The nanobody covered a largely hydrophobic surface of a bacterial antibiotic biosynthesis monooxygenase, where helices lie beside strands bearing exposed aromatic side chains.

Target sequence: MDIYHVWCNLKPGVDDTEFADSAHAYLQHLCEEGSLANYRLTRRKLGLGHPNLPEWNILLEFEDMTQMDQAFSSVASRADPVESFHYAVNSKVQDVFFALYRDFPDAFRERGEERF

Starting nanobody: EVKLVESGGGLVQPGGSLRLSCAASGGSGRTLYSGWYRQTPGKQRDLVADIDALGFMNYGDSVKGRFTISRDNTKNTVYLQMNSLKPEDTAVYYCARLILYYSSEREYSEQYWGQGTQVTVSS

Backbone model:
């Protein structure tokens, strides 16, 4: 799978449960339209972690790059309901990091180097 | 080939506003990320603001609350609205895009930069 990681903090004054509701609504909609396989919305527990990491960690799981591109196309269309969902989330966050990860080993590595 | 063209820079008084635009043309890849960076002579490029393909946004600490990144995907254009400008905001502003290319045999990304647009804030 291809895993898109988002770390973020909330903007000052943003309600955590309102953010979570908006995030679930957005990501569940992407799942229902088939552009996202699964997601996890997680929050730092017990204050444990490097102090520079933001409080929230969102994992977006895509079956492959094709599914991820479908999600990007859906957001890029600016059509409701996706436009309204993504605004409801993105207007609430700051200090965002994102990175693309993948399951390892993968097809490109298995053919060349790992002998799986 | 992807080409990025910035516009909207210029001279403005402290407290003023500018809107920068970054139009992209060419290429067949998917934009993963669009960003604005700025550079003063002799320094590294600093992140000003960025937006990913899923619409998540980030801002540099010195511009939070004053600058807003946005995009218009139908025009393939990313904007930076700059309000309450200060002399410290004087720099060359560059747009950047990280573009994904993939097929059944290859997956890679490339970062592209515009030529830059000068913003000067002077009393």

Numbering is sequential along each chain and follows no antibody scheme. At the start, CDR1 lay against target D69, F72 and F98, CDR2 reached from target F72 across Y4 and V6 to V96, and CDR3 covered target M65 and F108. All structures and binding effects here were computed, and only experiments could confirm them. Each round was compared with the working design, the best variant up to that point.

## Round 1: CDR2 and CDR3

The M57->I/S104->L/E107->I variant was predicted to leave the binder less able to bind the target. Binder M57 and S104 had made little or no contact, while E107 had rested against target M65 and F108, near the like charge of D2. The variant could not be placed reliably, so the contacts offered no explanation.

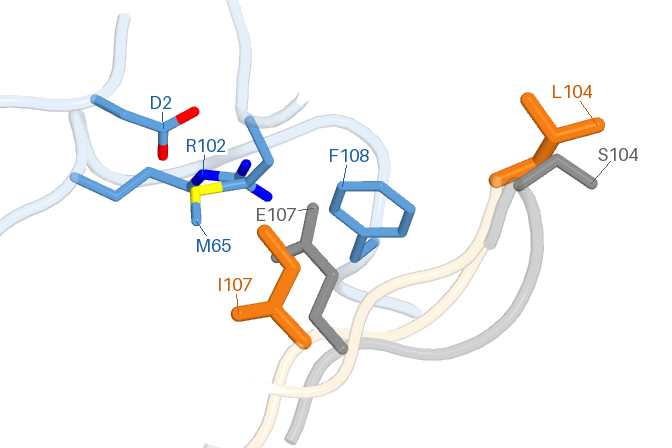
E107->I and S104->L are shown with target D2, M65, R102 and F108, with old side chains gray, new ones orange and target residues blue. Dashes in these pictures mark polar contacts in a single prediction; the text counts only contacts that most of the models share.

## Round 2: Positions 52, 57 and 102

Our calculations indicated that D52->Q/M57->I/Y102->E disfavored complex formation. Binder D52 had hydrogen-bonded to target Y4, and Y102 had lain across target M65, T66 and D69. No dependable structure emerged, but trading that ring for a carboxylate beside D69 was a plausible liability.

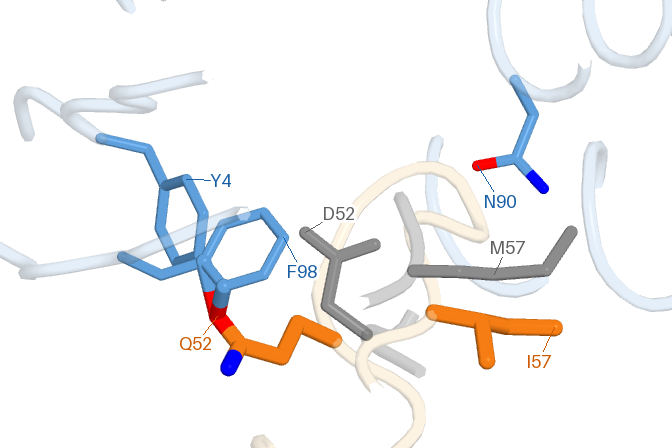
D52->Q and M57->I are shown with target Y4, N90 and F98.

## Round 3: All three CDRs

My read on Y33->L/A53->I/E107->D was a probable loss in predicted affinity. Binder Y33 had touched target F98, A53 had met F72, and E107 had met M65 and F108. The variant's placement was uncertain, and no single substitution could be blamed.

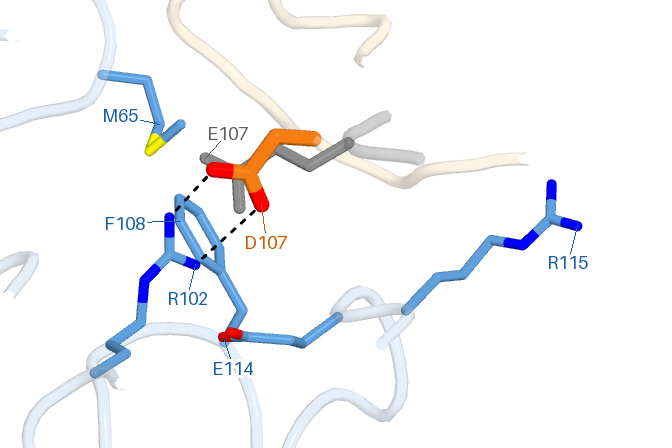
E107->D is shown among target M65, R102, F108, E114 and R115.

## Round 4: Position 107

The E107->M variant was expected to bind less well, so the starting sequence remained the working design. Methionine removed a charge near target D2 and might have suited M65 and F108, yet no convincing binding mode resulted. Hydrophobicity alone was apparently not what this position needed.

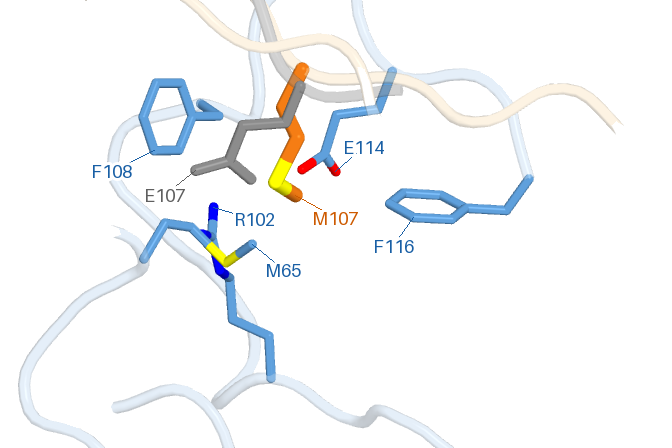
E107->M is shown among target M65, R102, F108, E114 and F116.

## Round 5: Positions 33, 52 and 107

Our calculations indicated that Y33->E/D52->L/E107->D strongly favored complex formation, and it became the working design. Binder L52 gave up the aspartate's hydrogen bond to target Y4 and lay against F97 and F98. Binder E33 kept contact with F98, and L32 now reached it too. The shorter acid, D107, formed a salt bridge with target R102 while still touching F108.

Leucine probably suited the aromatic strand because it could be buried without stripping water from a charge. No substitution was isolated, however, and E107->D had also been part of the predicted loss in round 3.

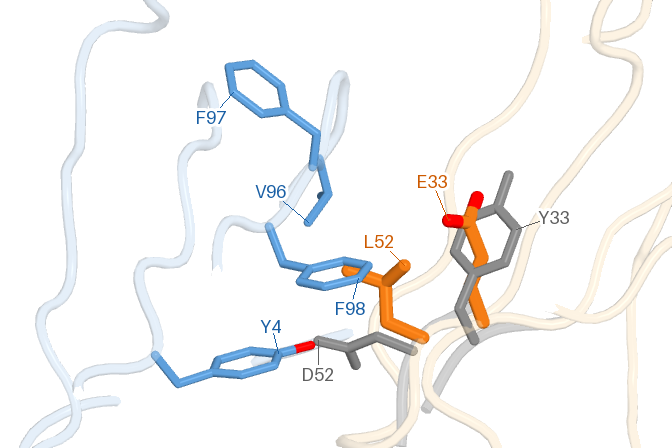
D52->L and Y33->E are shown with target Y4, V96, F97 and F98.

## Round 6: Positions 33, 52 and 56

I read E33->K/L52->I/F56->N as probably a large loss in modelled affinity. Binder F56 had sat among target V6, V89, V93 and V96, a poor setting for a small polar amide. That was only one candidate cause, since the variant had no trustworthy placement and the other substitutions both altered neighbors of target F98.

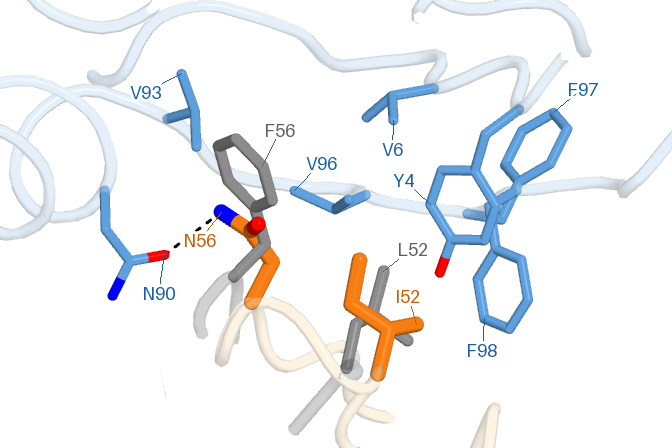
F56->N and L52->I are shown with target Y4, V6, V93, V96, F97 and F98.

## Round 7: The CDR2 turn

The A53->V/L54->Y/G55->N variant was predicted to be less able to bind. Binder V53 added contacts with target Y4 and F98, and Y54 reached target L30, L60 and V75, while position 55 lost its backbone hydrogen bond to H86. Elsewhere, binder L32 left target F98, L52 traded F97 for V96, and F56 left V6. The bulkier turn seemed to gain contacts by unseating its neighbors.

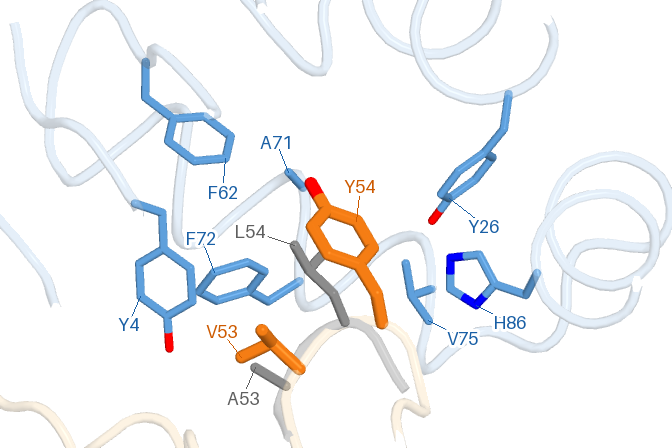
L54->Y and A53->V are shown with target Y4, Y26, F62, F72, V75 and H86.

## Round 8: Position 56

Our calculations indicated that F56->R strongly disfavored complex formation. The arginine variant found no reliable fit, but as a lone substitution it implicated this position directly. The target's valine cluster offered nothing to pair with a charge, and presumably needed a nonpolar partner like the original ring.

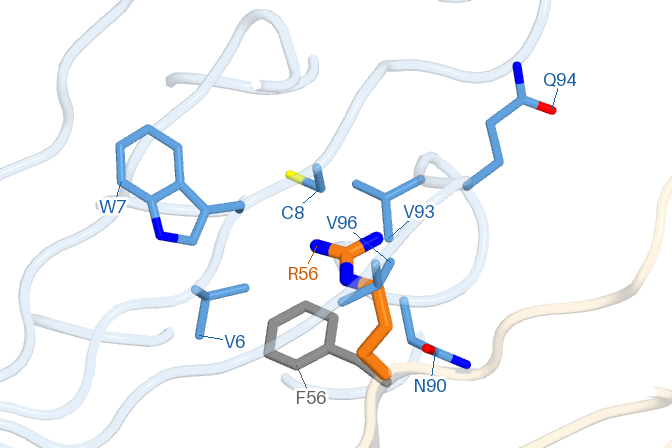
F56->R is overlaid on the working design's pose, with target V6, W7, N90, V93 and V96.

## Round 9: Position 58

My read on N58->T was probably a large drop in computed affinity. Binder N58 had hydrogen-bonded to the backbone of target D95 and V96. Threonine kept the V96 bond but lost touch with D95, and a new contact between binder L54 and target V75 did not compensate. The longer amide, able to donate and accept through separate atoms, likely matched this backbone better.

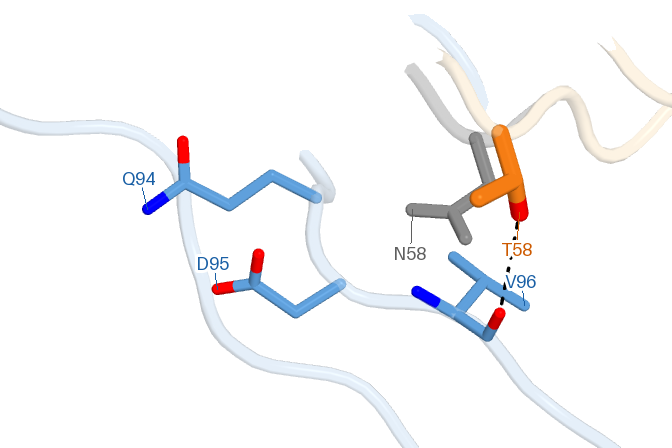
N58->T is shown beside target Q94, D95 and V96.

## Round 10: Position 102

The Y102->S variant was expected to leave the binder far less able to bind. The tyrosine had covered target M65 and hydrogen-bonded to D69. The new geometry was unresolved, but serine lacks the ring, and its hydroxyl would probably fall short of the aspartate.

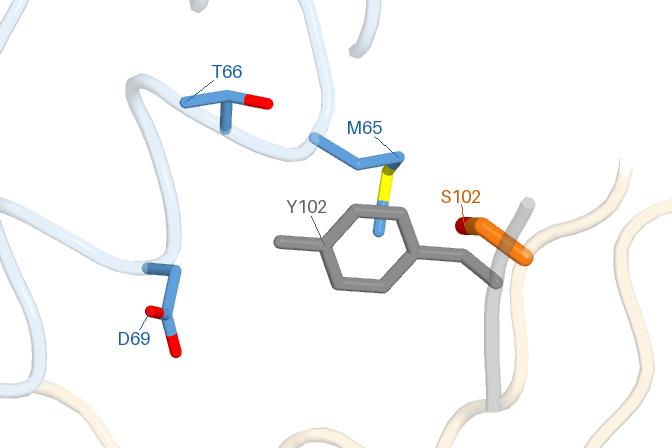
Y102->S is shown beside target M65, T66 and D69.

## Round 11: Positions 29, 54 and 102

Our calculations indicated that G29->Y/L54->F/Y102->E weighed heavily against complex formation. Binder G29 had made no lasting contact, whereas L54 had fitted against target Y4 and F72. No credible complex was available to inspect. Round 10 made the loss of Y102 a suspect, though crowding at 54 could have contributed.

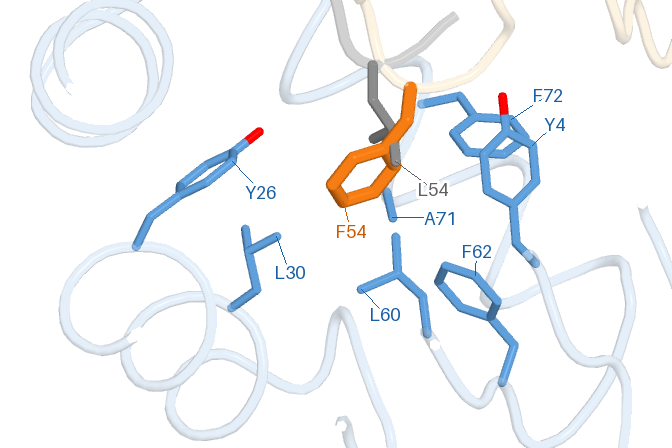
L54->F is shown among target Y4, Y26, L30, L60, F62 and F72.

## Round 12: Positions 32, 52 and 55

I took L32->R/L52->E/G55->S as probably a steep loss in predicted affinity. Both binder leucines had touched target F98, and the G55 backbone had hydrogen-bonded to target H86 and N90. The variant could not be positioned with confidence, but charges against that aromatic surface were likely costly.

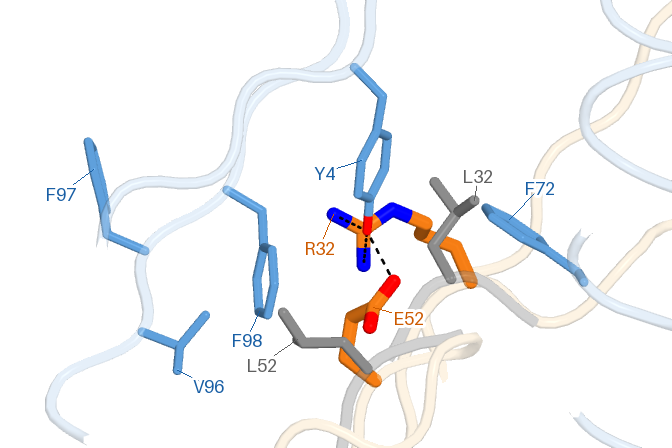
L32->R and L52->E are shown with target Y4, F72, V96, F97 and F98.

## Round 13: Positions 55, 57 and 107

The G55->N/M57->G/D107->Q variant was predicted to bind less well. Binder N55 gained contact with target V75, and G57 kept the backbone hydrogen bond to N90. Binder Q107 reached target M65 but held R102 by a hydrogen bond in place of the salt bridge. The lost charge pair may have mattered, as may shifts that took binder L52 off target F97 and L54 off Y4.

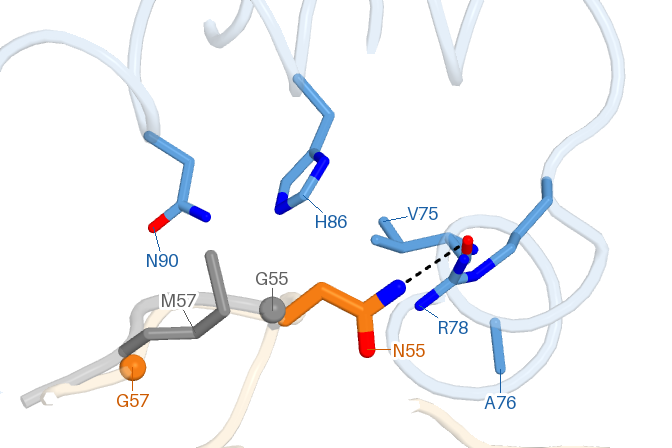
G55->N and M57->G are shown with target V75, A76, R78, H86 and N90.

## Round 14: Positions 31, 33 and 57

Our calculations indicated that T31->I/E33->Q/M57->I favored complex formation, and all three were carried forward. Their own contacts did not explain it: neither isoleucine engaged the target steadily, and Q33 only grazed F98. The benefit may have been indirect, since binder L52 gained target V96, L54 gained V75, and R30 hydrogen-bonded to the D69 backbone. Against that, binder positions 55 and 57 lost backbone bonds to target H86 and N90, respectively.

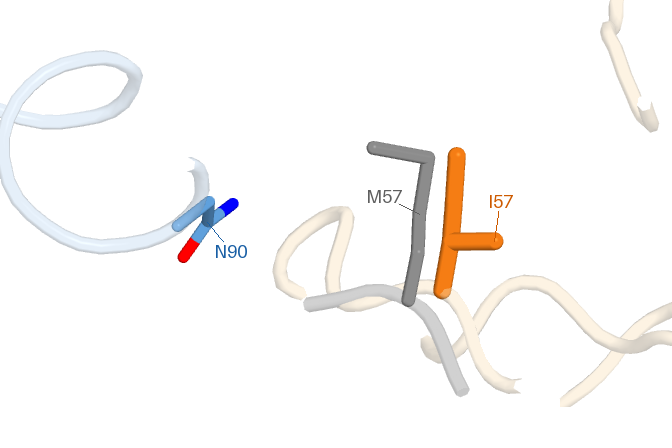
M57->I is shown with target N90.

## Round 15: Positions 52, 54 and 102

My read on L52->D/L54->F/Y102->E was probably a large loss in modelled affinity. Acids replaced binder L52, which had lain along target V96 to F98, and Y102, which had hydrogen-bonded to D69. With no secure structure, I could only infer penalties from buried charge and repulsion, and could not separate the effect of F54.

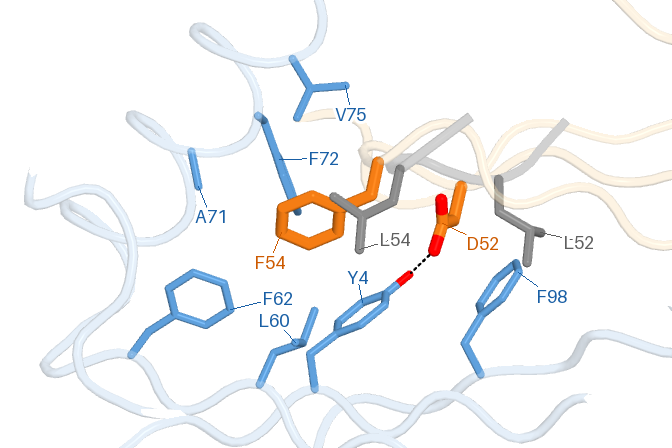
L54->F and L52->D are shown with target Y4, L60, F62, F72, V75 and F98.

## Round 16: Positions 30, 56 and 58

The R30->H/F56->V/N58->F variant was expected to be much less able to bind. It removed the arginine paired with target D69, shrank the side chain among the target's valines, and discarded the amide that held the D95 and V96 backbone. Its placement was unreliable, though rounds 8 and 9 had suggested that 56 and 58 were sensitive.

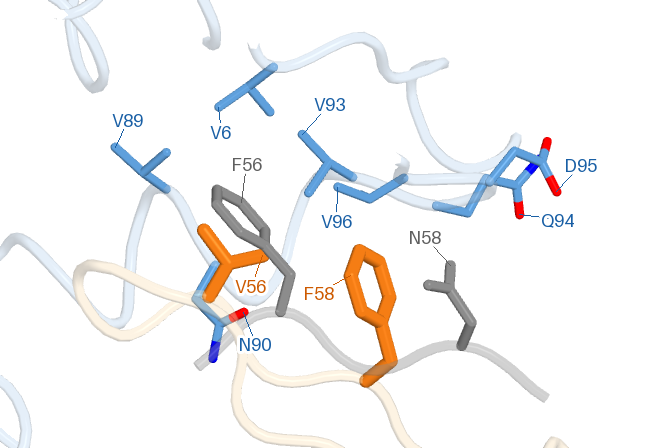
F56->V and N58->F are shown with target V6, V89, N90, V93, D95 and V96.

## Round 17: Position 30

Our calculations indicated that R30->I favored complex formation, and it joined the working design. Isoleucine stayed against target D69 and F72 but gave up the arginine's salt bridge to D69 and its hydrogen bonds, including that to S73. Those polar interactions may not have repaid the cost of desolvating and ordering a long side chain, whereas a compact hydrophobe could cover F72 more cheaply.

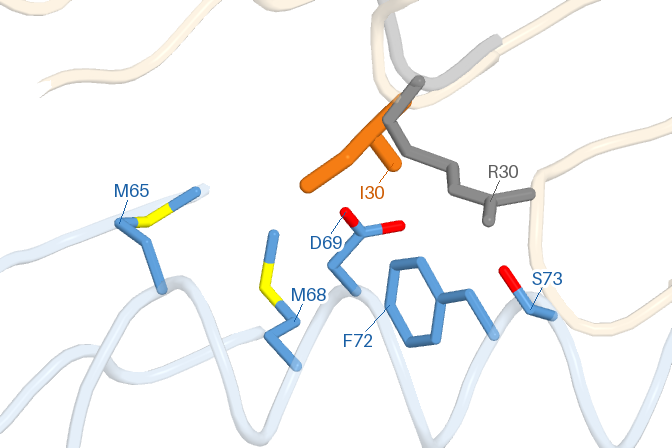
R30->I is shown with target M65, M68, D69, F72 and S73.

## Round 18: Position 105

I read E105->F as probably making no real difference to predicted affinity, and it was not kept. Both side chains only brushed target F108, so the position seemed too peripheral for its chemistry to matter much.

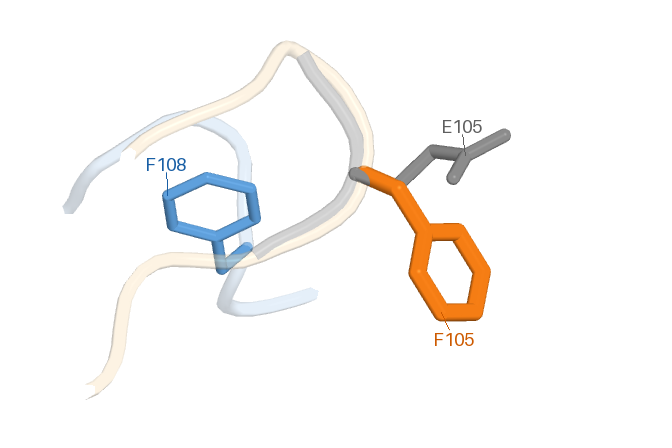
E105->F is shown with target F108.

## What the predictions favored

The best design came from round 17 and was predicted to bind far better than the start. It carried R30->I/T31->I/Y33->Q/D52->L/M57->I/E107->D.

Final nanobody: EVKLVESGGGLVQPGGSLRLSCAASGGSGIILQSGWYRQTPGKQRDLVADILALGFINYGDSVKGRFTISRDNTKNTVYLQMNSLKPEDTAVYYCARLILYYSSERDYSEQYWGQGTQVTVSS

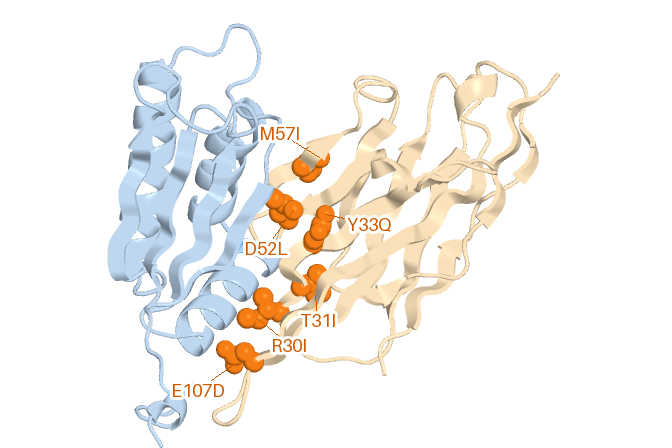
The final complex is shown with the target pale blue, the binder pale orange and side chains that differ from the start as orange spheres.

The predictions favored a hydrophobic CDR2 center, with binder L52 along target V96 to F98, L54 against Y4, F72 and V75, and F56 in the valine cluster. Around it, they preferred an amide at binder 58 for the target backbone near V96, a tyrosine at 102 spanning target M65 and D69, and a compact hydrophobe at 30 beside F72. Single substitutions supported the choices at 30, 56, 58 and 102. The leucines, the small A53 and G55, and a short acid at 107 facing target R102 rested on combined changes.

By these calculations, a binder should avoid charge in the hydrophobic center, an acid facing target D69, shorter side chains at 58 or 102, and added bulk in the CDR2 turn.